Client: The target is an SRPBCC family protein from Pseudomonadota.

Target sequence: MIRLLALTMGAALALAPAAEAHGPPRLKLEMQQKLDATPDEVWTAIGRFDDMSWHPAIASLELTGDGSADQPETSTRVLHLKSDAGDPTITEVLSKWQPEKHCYAYRIEAVEVTVLPVTNYAATLCVKDEGGKAVVNWKGGFYRGYPNNEPPPELSDEAAIKAVTGVYQAGLDALAERFGKAE

Starting binder: MKEEILKKAEELFKKYLSKEGNLNQYIIKAIKKEDKELYLILIKFLEEGYSLYYKNVDNFIKDFEEFYEKLIK

The two are predicted to dock like this:
């Protein structure tokens, strides 16, 4: 009476095409924090490509290249992260400069995957206006640190999301402490 | 020119992707030094969510052409 098992075995062979799936998907992350401050007040604190002092993970920043801070595809910064060991850095380039909209976009140009387990990272940082209150919106797109199939756990999709979430959450929490949360 | 950009994309495949199959940040950085225009297009291609990984040149060119046509419209 159990004659349908042969048909399910045939369906299992039809799943072989899944083995031809290409590498990692592009991961997306968007986080927000509404603050008890005006958009201009918050933009003054976070809207400078040359100043990341508001973020608790950043020990120092230096502009490189031509030293500019408002030139898309030219302005570059090196972020020195707080660390007990070594001098972990992230090099970033400004990709879009829209201060009139309280937005800028940037990409990572260089990072060791042991520092941040991502590749081809791009992000936008904006301060939106919601009823006269600032809403910081931080949106990122990236791939895991290991571009081929079967990543080690520390360079997996989950590791990439966790690491970037930690960066965004730490920054947003610091702003919430500084300016106060709003509803 | 669409035709010129597609030829550059095919040459990129031959130089970098035929062995590795992926558009990682190191290959993208190398292309920035060689051809800034192609670099910027590739960055936008990846930001649109296209595959990081290609083993077949025809699939890469098909996706790249589809993206590029969106970009210039």
């Amino acid at each position: 009476m159990i004659r349908l098992l042969a048909l399910t075995m045939g369906a299992a062979l039809a799943l072989a095409p899944a083995a031809e799936a290409h590498g990692p998907p592009r991961l997306k992350l968007e986080m927000q924090q509404k603050l008890d401050a005006t958009p201009d007040e918050v933009w003054t604190a976070i809207g400078r490509f040359d100043d990341m002092s508001w973020h608790p993970a950043i020990a120092s920043l230096e502009l490189t290249g031509d030293g500019s801070a408002d030139q898309p595809e030219t302005s570059t910064r090196v972020l020195h992260l707080k660390s007990d060991a070594g001098d972990p850095t992230i090099t970033e380039v400004l990709s879009k400069w829209q201060p009139e909209k309280h937005c800028y976009a940037y990409r990572i140009e260089a990072v060791e995957v042991t520092v941040l387990p991502v590749t081809n990272y791009a992000a936008t940082l904006c301060v939106k206006d919601e009823g006269g209150k600032a809403v910081v919106n931080w949106k990122g797109g990236f791939y895991r640190g290991y571009p081929n199939n079967e990543p080690p756990p520390e360079l997996s999709d989950e590791a990439a999301i966790k690491a970037v979430t930690g960066v965004y959450q730490a920054g947003l929490d610091a702003l919430a402490e500084r300016f106060g949360k709003a509803e | 020119m669409k035709e010129e950009i597609l030829k550059k994309a095919e040459e990129l495949f031959k130089k970098y992707l035929s062995k590795e199959g992926n558009l990682n940040q190191y290959i993208i950085k190398a292309i920035k030094k060689e051809d800034k225009e192609l670099y910027l297009i590739l960055i936008k291609f990846l930001e649109e969510g296209y595959s990081l990984y290609y083993k077949n040149v025809d699939n890469f060119i098909k996706d790249f052409e589809e993206f590029y046509e969106k970009l210039i419209k």

Consultant: All structures and binding outcomes here are predicted, and none comes from measurement.

Client: The first candidate changes the binder's Glu47 to Arg and Tyr53 to Asn. Glu47, in helix 3, rests against the target's Ala122, and Tyr53, in a loop, against its His22 and Gly23. What happens?

Consultant: It ranks far worse, so the starting binder remains the working design. No reliable pose emerges, leaving it unclear whether the charge reversal, the small polar replacement for a ring, or both are responsible.

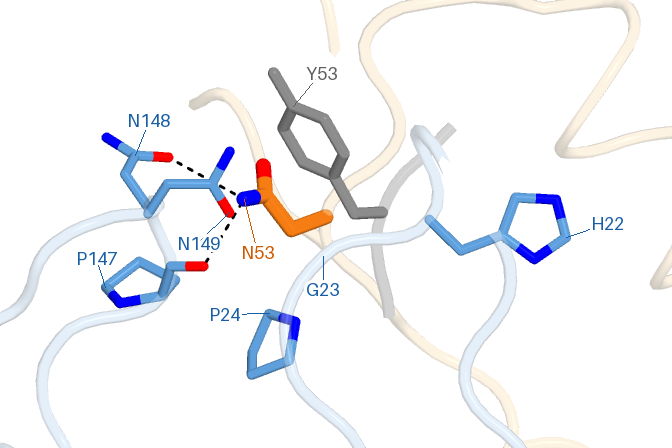
Tyr53 to Asn near the target's His22, Gly23 and Pro147, with the old side chain gray, the new one orange and target residues blue. Only one of the repeated predictions is pictured each time, with dashes for its possible hydrogen bonds; a bond that most other predictions lack is treated as absent in the text.

Client: What about Tyr53 to Ala with Lys55 to His? That removes the same ring, while loop residue Lys55 has no lasting target contact.

Consultant: Predicted affinity increases, and both edits enter the working design. Ala53 grazes the target's Gly23, Pro147 and Asn148, and His55 meets its Ala21. The binder's Tyr26 also gains contacts with the target's Ala110 and Val111. The ring at 53 seems dispensable, though neither edit can be credited alone.

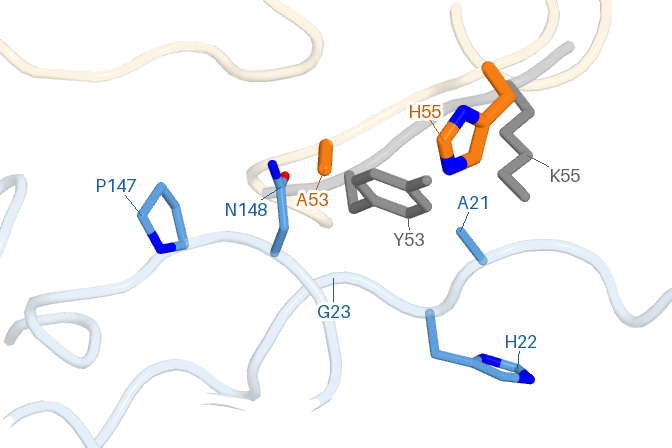
Tyr53 to Ala and Lys55 to His beside the target's Ala21, Gly23 and Pro147.

Client: In helix 2, Gln25 touches the target's Thr119 and hydrogen-bonds to its Asn120 backbone, while Lys29 forms a salt bridge with its Glu109. How do Gln25 to Glu and Lys29 to Leu fare?

Consultant: The modelled interaction gets much weaker. Both new residues only brush the target, and the binder's Tyr26 loses its recent contacts. Removing a positive charge and adding a negative one near the target's Glu109 probably trades attraction for repulsion.

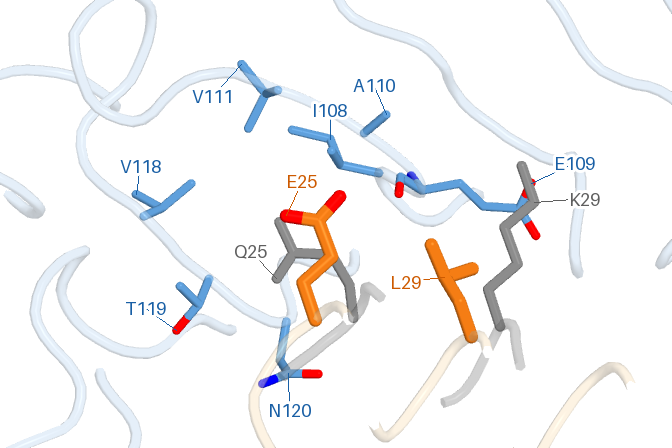
Gln25 to Glu and Lys29 to Leu with the target's Glu109, Thr119 and Asn120.

Client: Suppose Gln25 to Glu comes with Leu52 to Gln instead? Loop residue Leu52 lies against the target's Tyr143 and Pro147.

Consultant: That underperforms in silico. Glu25 keeps the glutamine's contacts, and Gln52 hydrogen-bonds to the target's Thr119 and Asn120 while staying against Tyr143. However, the binder's Tyr26 and Lys29 lose contacts, perhaps because the added acid unsettles helix 2.

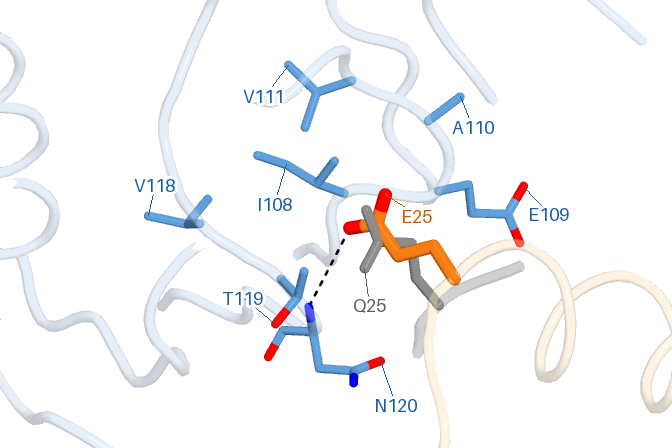
Gln25 to Glu among the target's Glu109, Val111, Thr119 and Asn120.

Client: Take Lys29 to Phe and Leu46 to Phe. Lys29 pairs with the target's Glu109; Leu46, in helix 3, leans on the target's Tyr143 and hydrogen-bonds to it through its own backbone.

Consultant: This candidate is far inferior by the score, with no dependable placement. Phenylalanine cannot form the salt bridge, and a ring may fit poorly at 46.

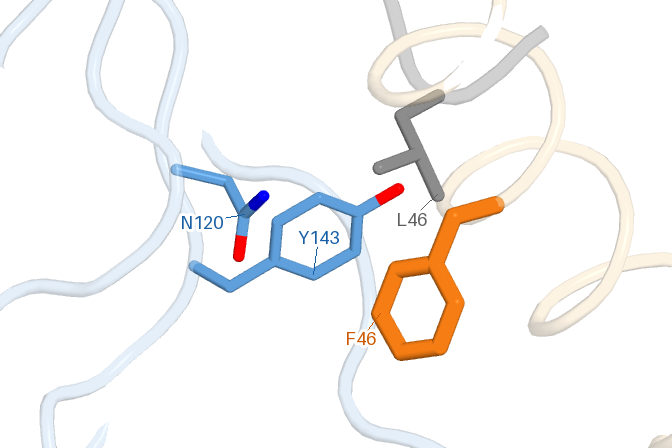
Leu46 to Phe, overlaid on the earlier design's pose, by the target's Asn120 and Tyr143.

Client: And Leu40 to Glu with Gly49 to Glu? Leu40, in helix 3, contacts the target's Glu73, and loop residue Gly49 skims its Arg26 and Tyr143.

Consultant: Predicted affinity decreases sharply, and the pose is uncertain. An acid at 40 could repel the target's Glu73, while replacing glycine could strain the binder's loop.

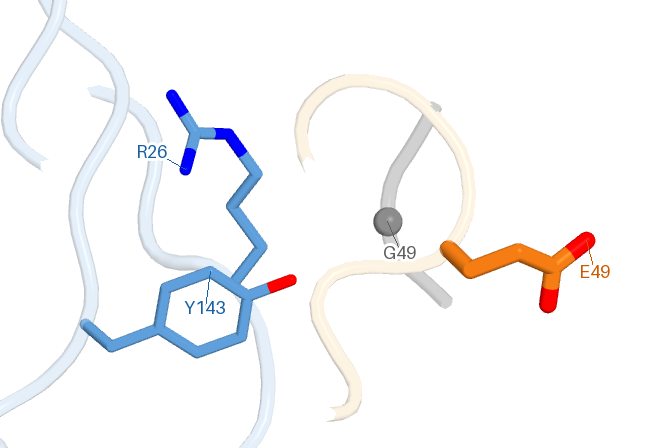
Gly49 to Glu, placed on the earlier design's pose, near the target's Arg26 and Tyr143.

Client: What comes of Ile43 to Leu and Leu46 to Gly? These helix 3 residues sit against the target's Arg107 and Tyr143, respectively.

Consultant: The pair ranks far worse and cannot be placed with confidence. Glycine removes a packing side chain and tends to loosen helices, a plausible cause, although the altered branching at 43 may also matter.

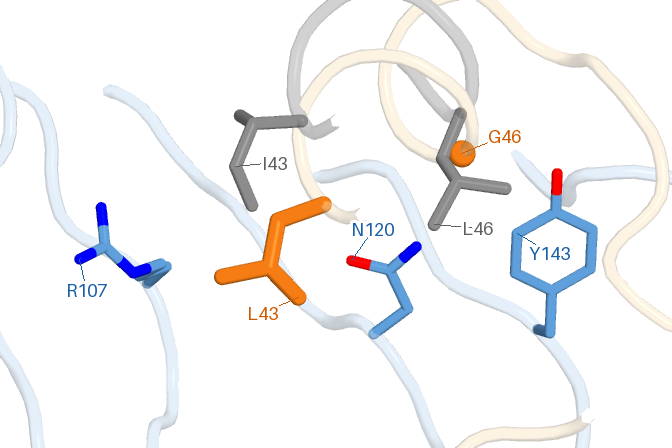
Leu46 to Gly and Ile43 to Leu with the target's Arg107, Asn120 and Tyr143.

Client: The backbones of Leu46 and loop residue Tyr50 both hydrogen-bond to the target's Tyr143. How about Leu46 to Glu and Tyr50 to Ile?

Consultant: They underperform badly in silico, giving no trustworthy contacts. Burying a charge in leucine's place may be costly, and branched isoleucine might reshape the loop.

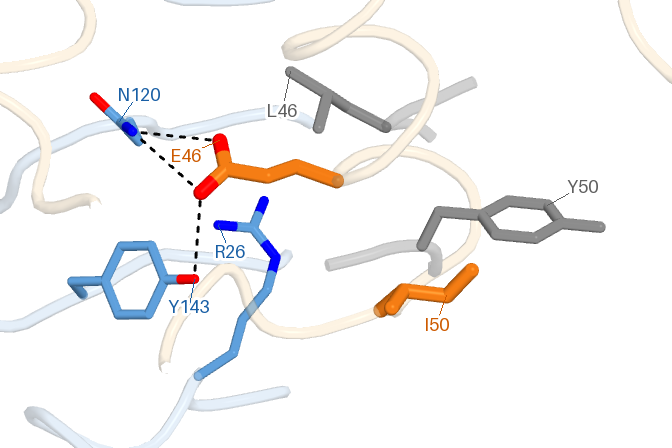
Leu46 to Glu and Tyr50 to Ile beside the target's Arg26, Asn120 and Tyr143.

Client: Consider Leu46 to Met with Glu47 to Val. Leu46 adjoins the target's Tyr143, while Glu47 now only grazes its Arg26, Arg107 and Ala122.

Consultant: The modelled interaction becomes far weaker, and no clear pose forms. Methionine is hydrophobic too, so leucine's shape may count, but valine's poor fit to helices is another possibility.

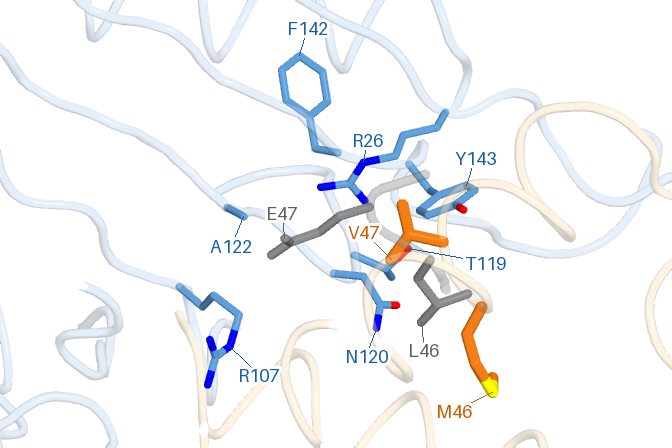
Leu46 to Met and Glu47 to Val, superimposed on the earlier design's pose, near the target's Arg107, Ala122 and Tyr143.

Client: What of Lys29 to Arg and Leu40 to Ala, at the contacts with the target's Glu109 and Glu73?

Consultant: By the score, they are much inferior, and the binder's placement is unresolved. Arginine preserves the charge, so its different geometry or the reduced packing at 40 may be responsible.

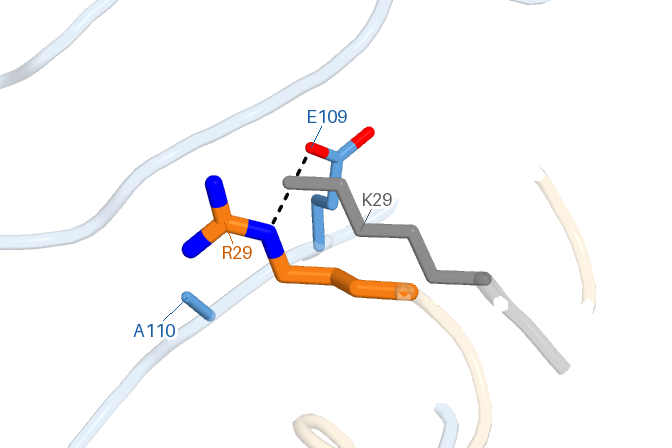
Lys29 to Arg next to the target's Glu109 and Ala110.

Client: Another candidate combines Ile28 to Leu with Leu52 to Gln. Ile28, in helix 2, just reaches the target's Asn120, and Leu52 rests on its Tyr143 and Pro147. How does it compare?

Consultant: It outperforms the working design in silico, and both edits are kept. Leu28 remains a marginal contact, whereas Gln52 hydrogen-bonds to the target's Thr119 and Asn120 and still meets Tyr143. The binder's Tyr26 switches to the target's Glu112, and its Tyr39 bonds to the target's Glu109. An amide plausibly suits this polar patch, though Leu28 may contribute.

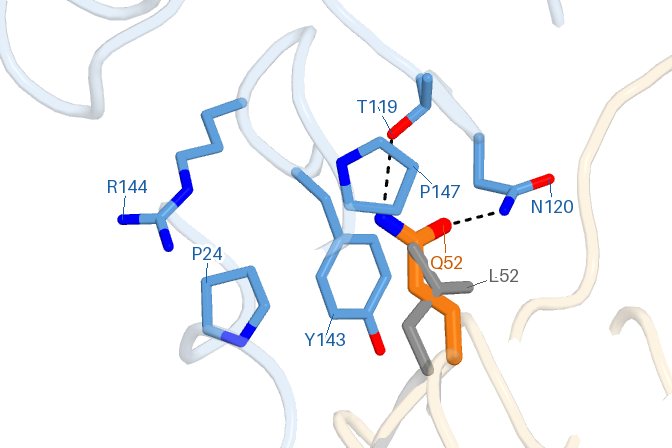
Leu52 to Gln among the target's Thr119, Asn120, Tyr143 and Pro147.

Client: How do Leu46 to Pro and Ser51 to Gln do? Leu46 now nestles against the target's Asn120 and Tyr143; loop residue Ser51 lightly touches its His22, Gly23 and Tyr143.

Consultant: There is a large decrease in predicted affinity. The pose shifts, with the Pro46 backbone bonding to the target's Arg26 and Tyr143, and Gln51 skimming its His22 and Pro24. Proline keeps the Asn120 contact but loses the packing against Tyr143, and may distort helix 3.

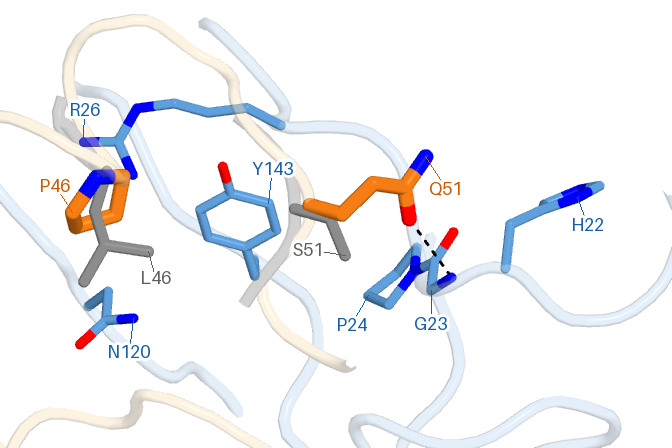
Ser51 to Gln and Leu46 to Pro with the target's His22, Arg26, Asn120 and Tyr143.

Client: And the loop edits Asp35 to Ser and Ala53 to Leu? Asp35 has no stable partner on the target, and Ala53 brushes the target's Gly23, Pro147 and Asn148.

Consultant: The modelled interaction gets stronger, making this the working design. Leu53 settles against the target's Gly23 and Pro147, while Ser35 makes no consistent contact. The binder's Gln25 also gains hydrogen bonds to the target's Asn120. Fuller packing could help, but so could an indirect effect of serine.

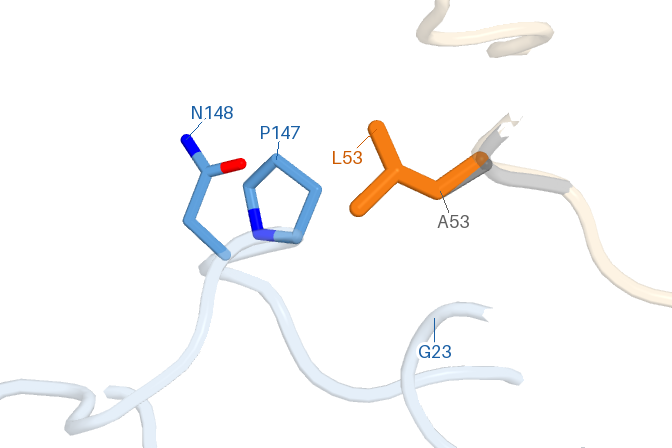
Ala53 to Leu by the target's Gly23, Pro147 and Asn148.

Client: What follows from Gln25 to Glu with Leu53 to Ala? Gln25 now touches the target's Glu109 as well as bonding to its Asn120, and Leu53 covers its Gly23 and Pro147.

Consultant: That ranks much worse. Ala53 makes only faint contact, and Glu25 stays against the target's Glu109, which loses its salt bridge to the binder's Lys29. The binder's Tyr26 loses contacts too. Charge repulsion would fit all three candidates carrying Glu25, although each included another edit.

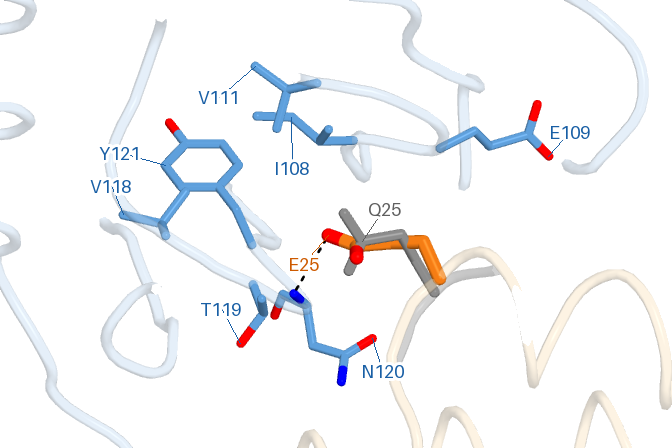
Gln25 to Glu near the target's Glu109, Thr119 and Asn120.

Client: Suppose the same Leu53 to Ala accompanies Gly21 to Val, at a loop position without a persistent target contact?

Consultant: Predicted affinity is about unchanged, and the working design stays. The pose shifts, letting Ala53 form a backbone-to-backbone hydrogen bond with the target's Gly23 and lean on its Pro147, while Val21 finds no steady partner. Leucine thus seems optional at 53, which points further toward Glu25 in the previous loss.

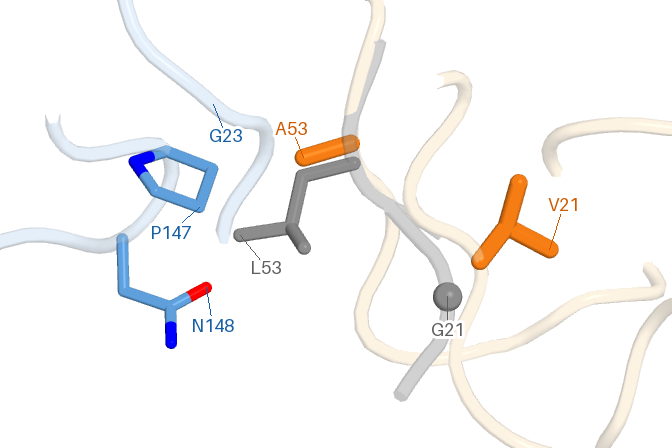
Leu53 to Ala and Gly21 to Val, with the target's Gly23, Pro147 and Asn148.

Client: Loop residue Asn24 grazes the target's Asn120, and Leu40 rests on its Glu73. What about Asn24 to Ala and Leu40 to Met?

Consultant: This candidate underperforms by a wide margin in silico. Ala24 meets the target's Pro147 and Met40 still contacts its Glu73, which does not explain the drop. The binder's Gln25 and Tyr26 each lose a hydrogen bond, so Asn24 may help position the start of helix 2.

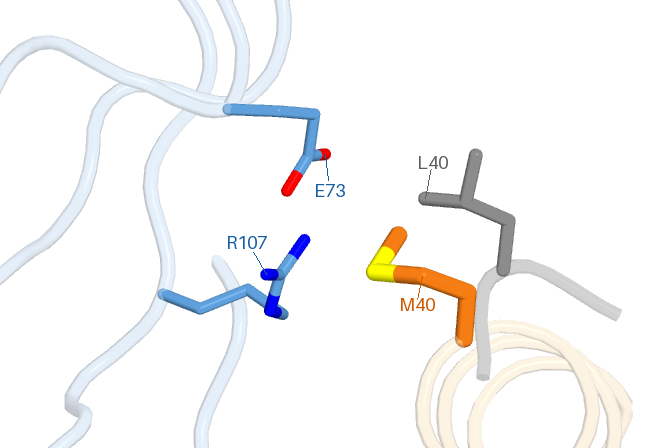
Leu40 to Met beside the target's Glu73 and Arg107.

Client: How about Leu40 to Phe and Leu53 to Met? The first leucine touches the target's Glu73, the second its Gly23 and Pro147.

Consultant: It ranks about level, so neither edit is adopted. Both replacements keep the same partners, suggesting that these positions accept some other hydrophobic shapes.

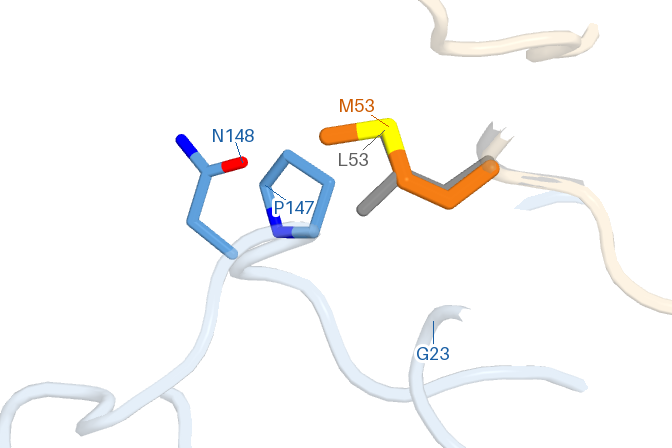
Leu53 to Met with the target's Gly23, Pro147 and Asn148.

Client: Which design is best overall?

Consultant: The one carrying Ile28 to Leu, Asp35 to Ser, Leu52 to Gln, Tyr53 to Leu and Lys55 to His. It ranks far better than the start, with a confidently predicted interface.

Final binder: MKEEILKKAEELFKKYLSKEGNLNQYILKAIKKESKELYLILIKFLEEGYSQLYHNVDNFIKDFEEFYEKLIK

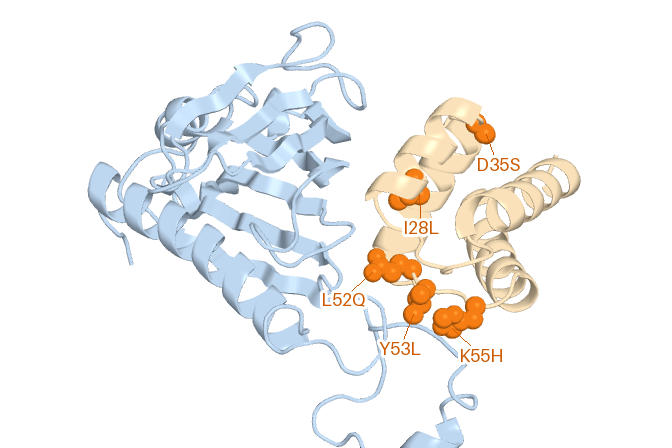
The whole final complex, with the target pale blue, the binder pale orange and side chains that differ from the start as orange spheres.

Client: What does this target want from a binder?

Consultant: In helix 2, the predictions favor neutral Gln25 bonding to the target's Asn120, Tyr26 against its Ala110 and Val111, and positive Lys29 pairing with its Glu109. In helix 3, they favor keeping Tyr39 and Ile43 by the target's Arg107, a large hydrophobic residue such as Leu or Phe at 40, and Leu46 against the target's Asn120 and Tyr143. In the following loop, they favor Gln52 reaching the target's Thr119 and Asn120, and a nonpolar residue at 53 by its Gly23 and Pro147, where Leu, Met and Ala appear in similarly ranked designs.

They argue against acids at binder positions 25 and 40, which face target glutamates, and against replacing Lys29 or Leu46, since every candidate doing so ranks far worse. Because the edits come in pairs, each preference for a single position remains an inference.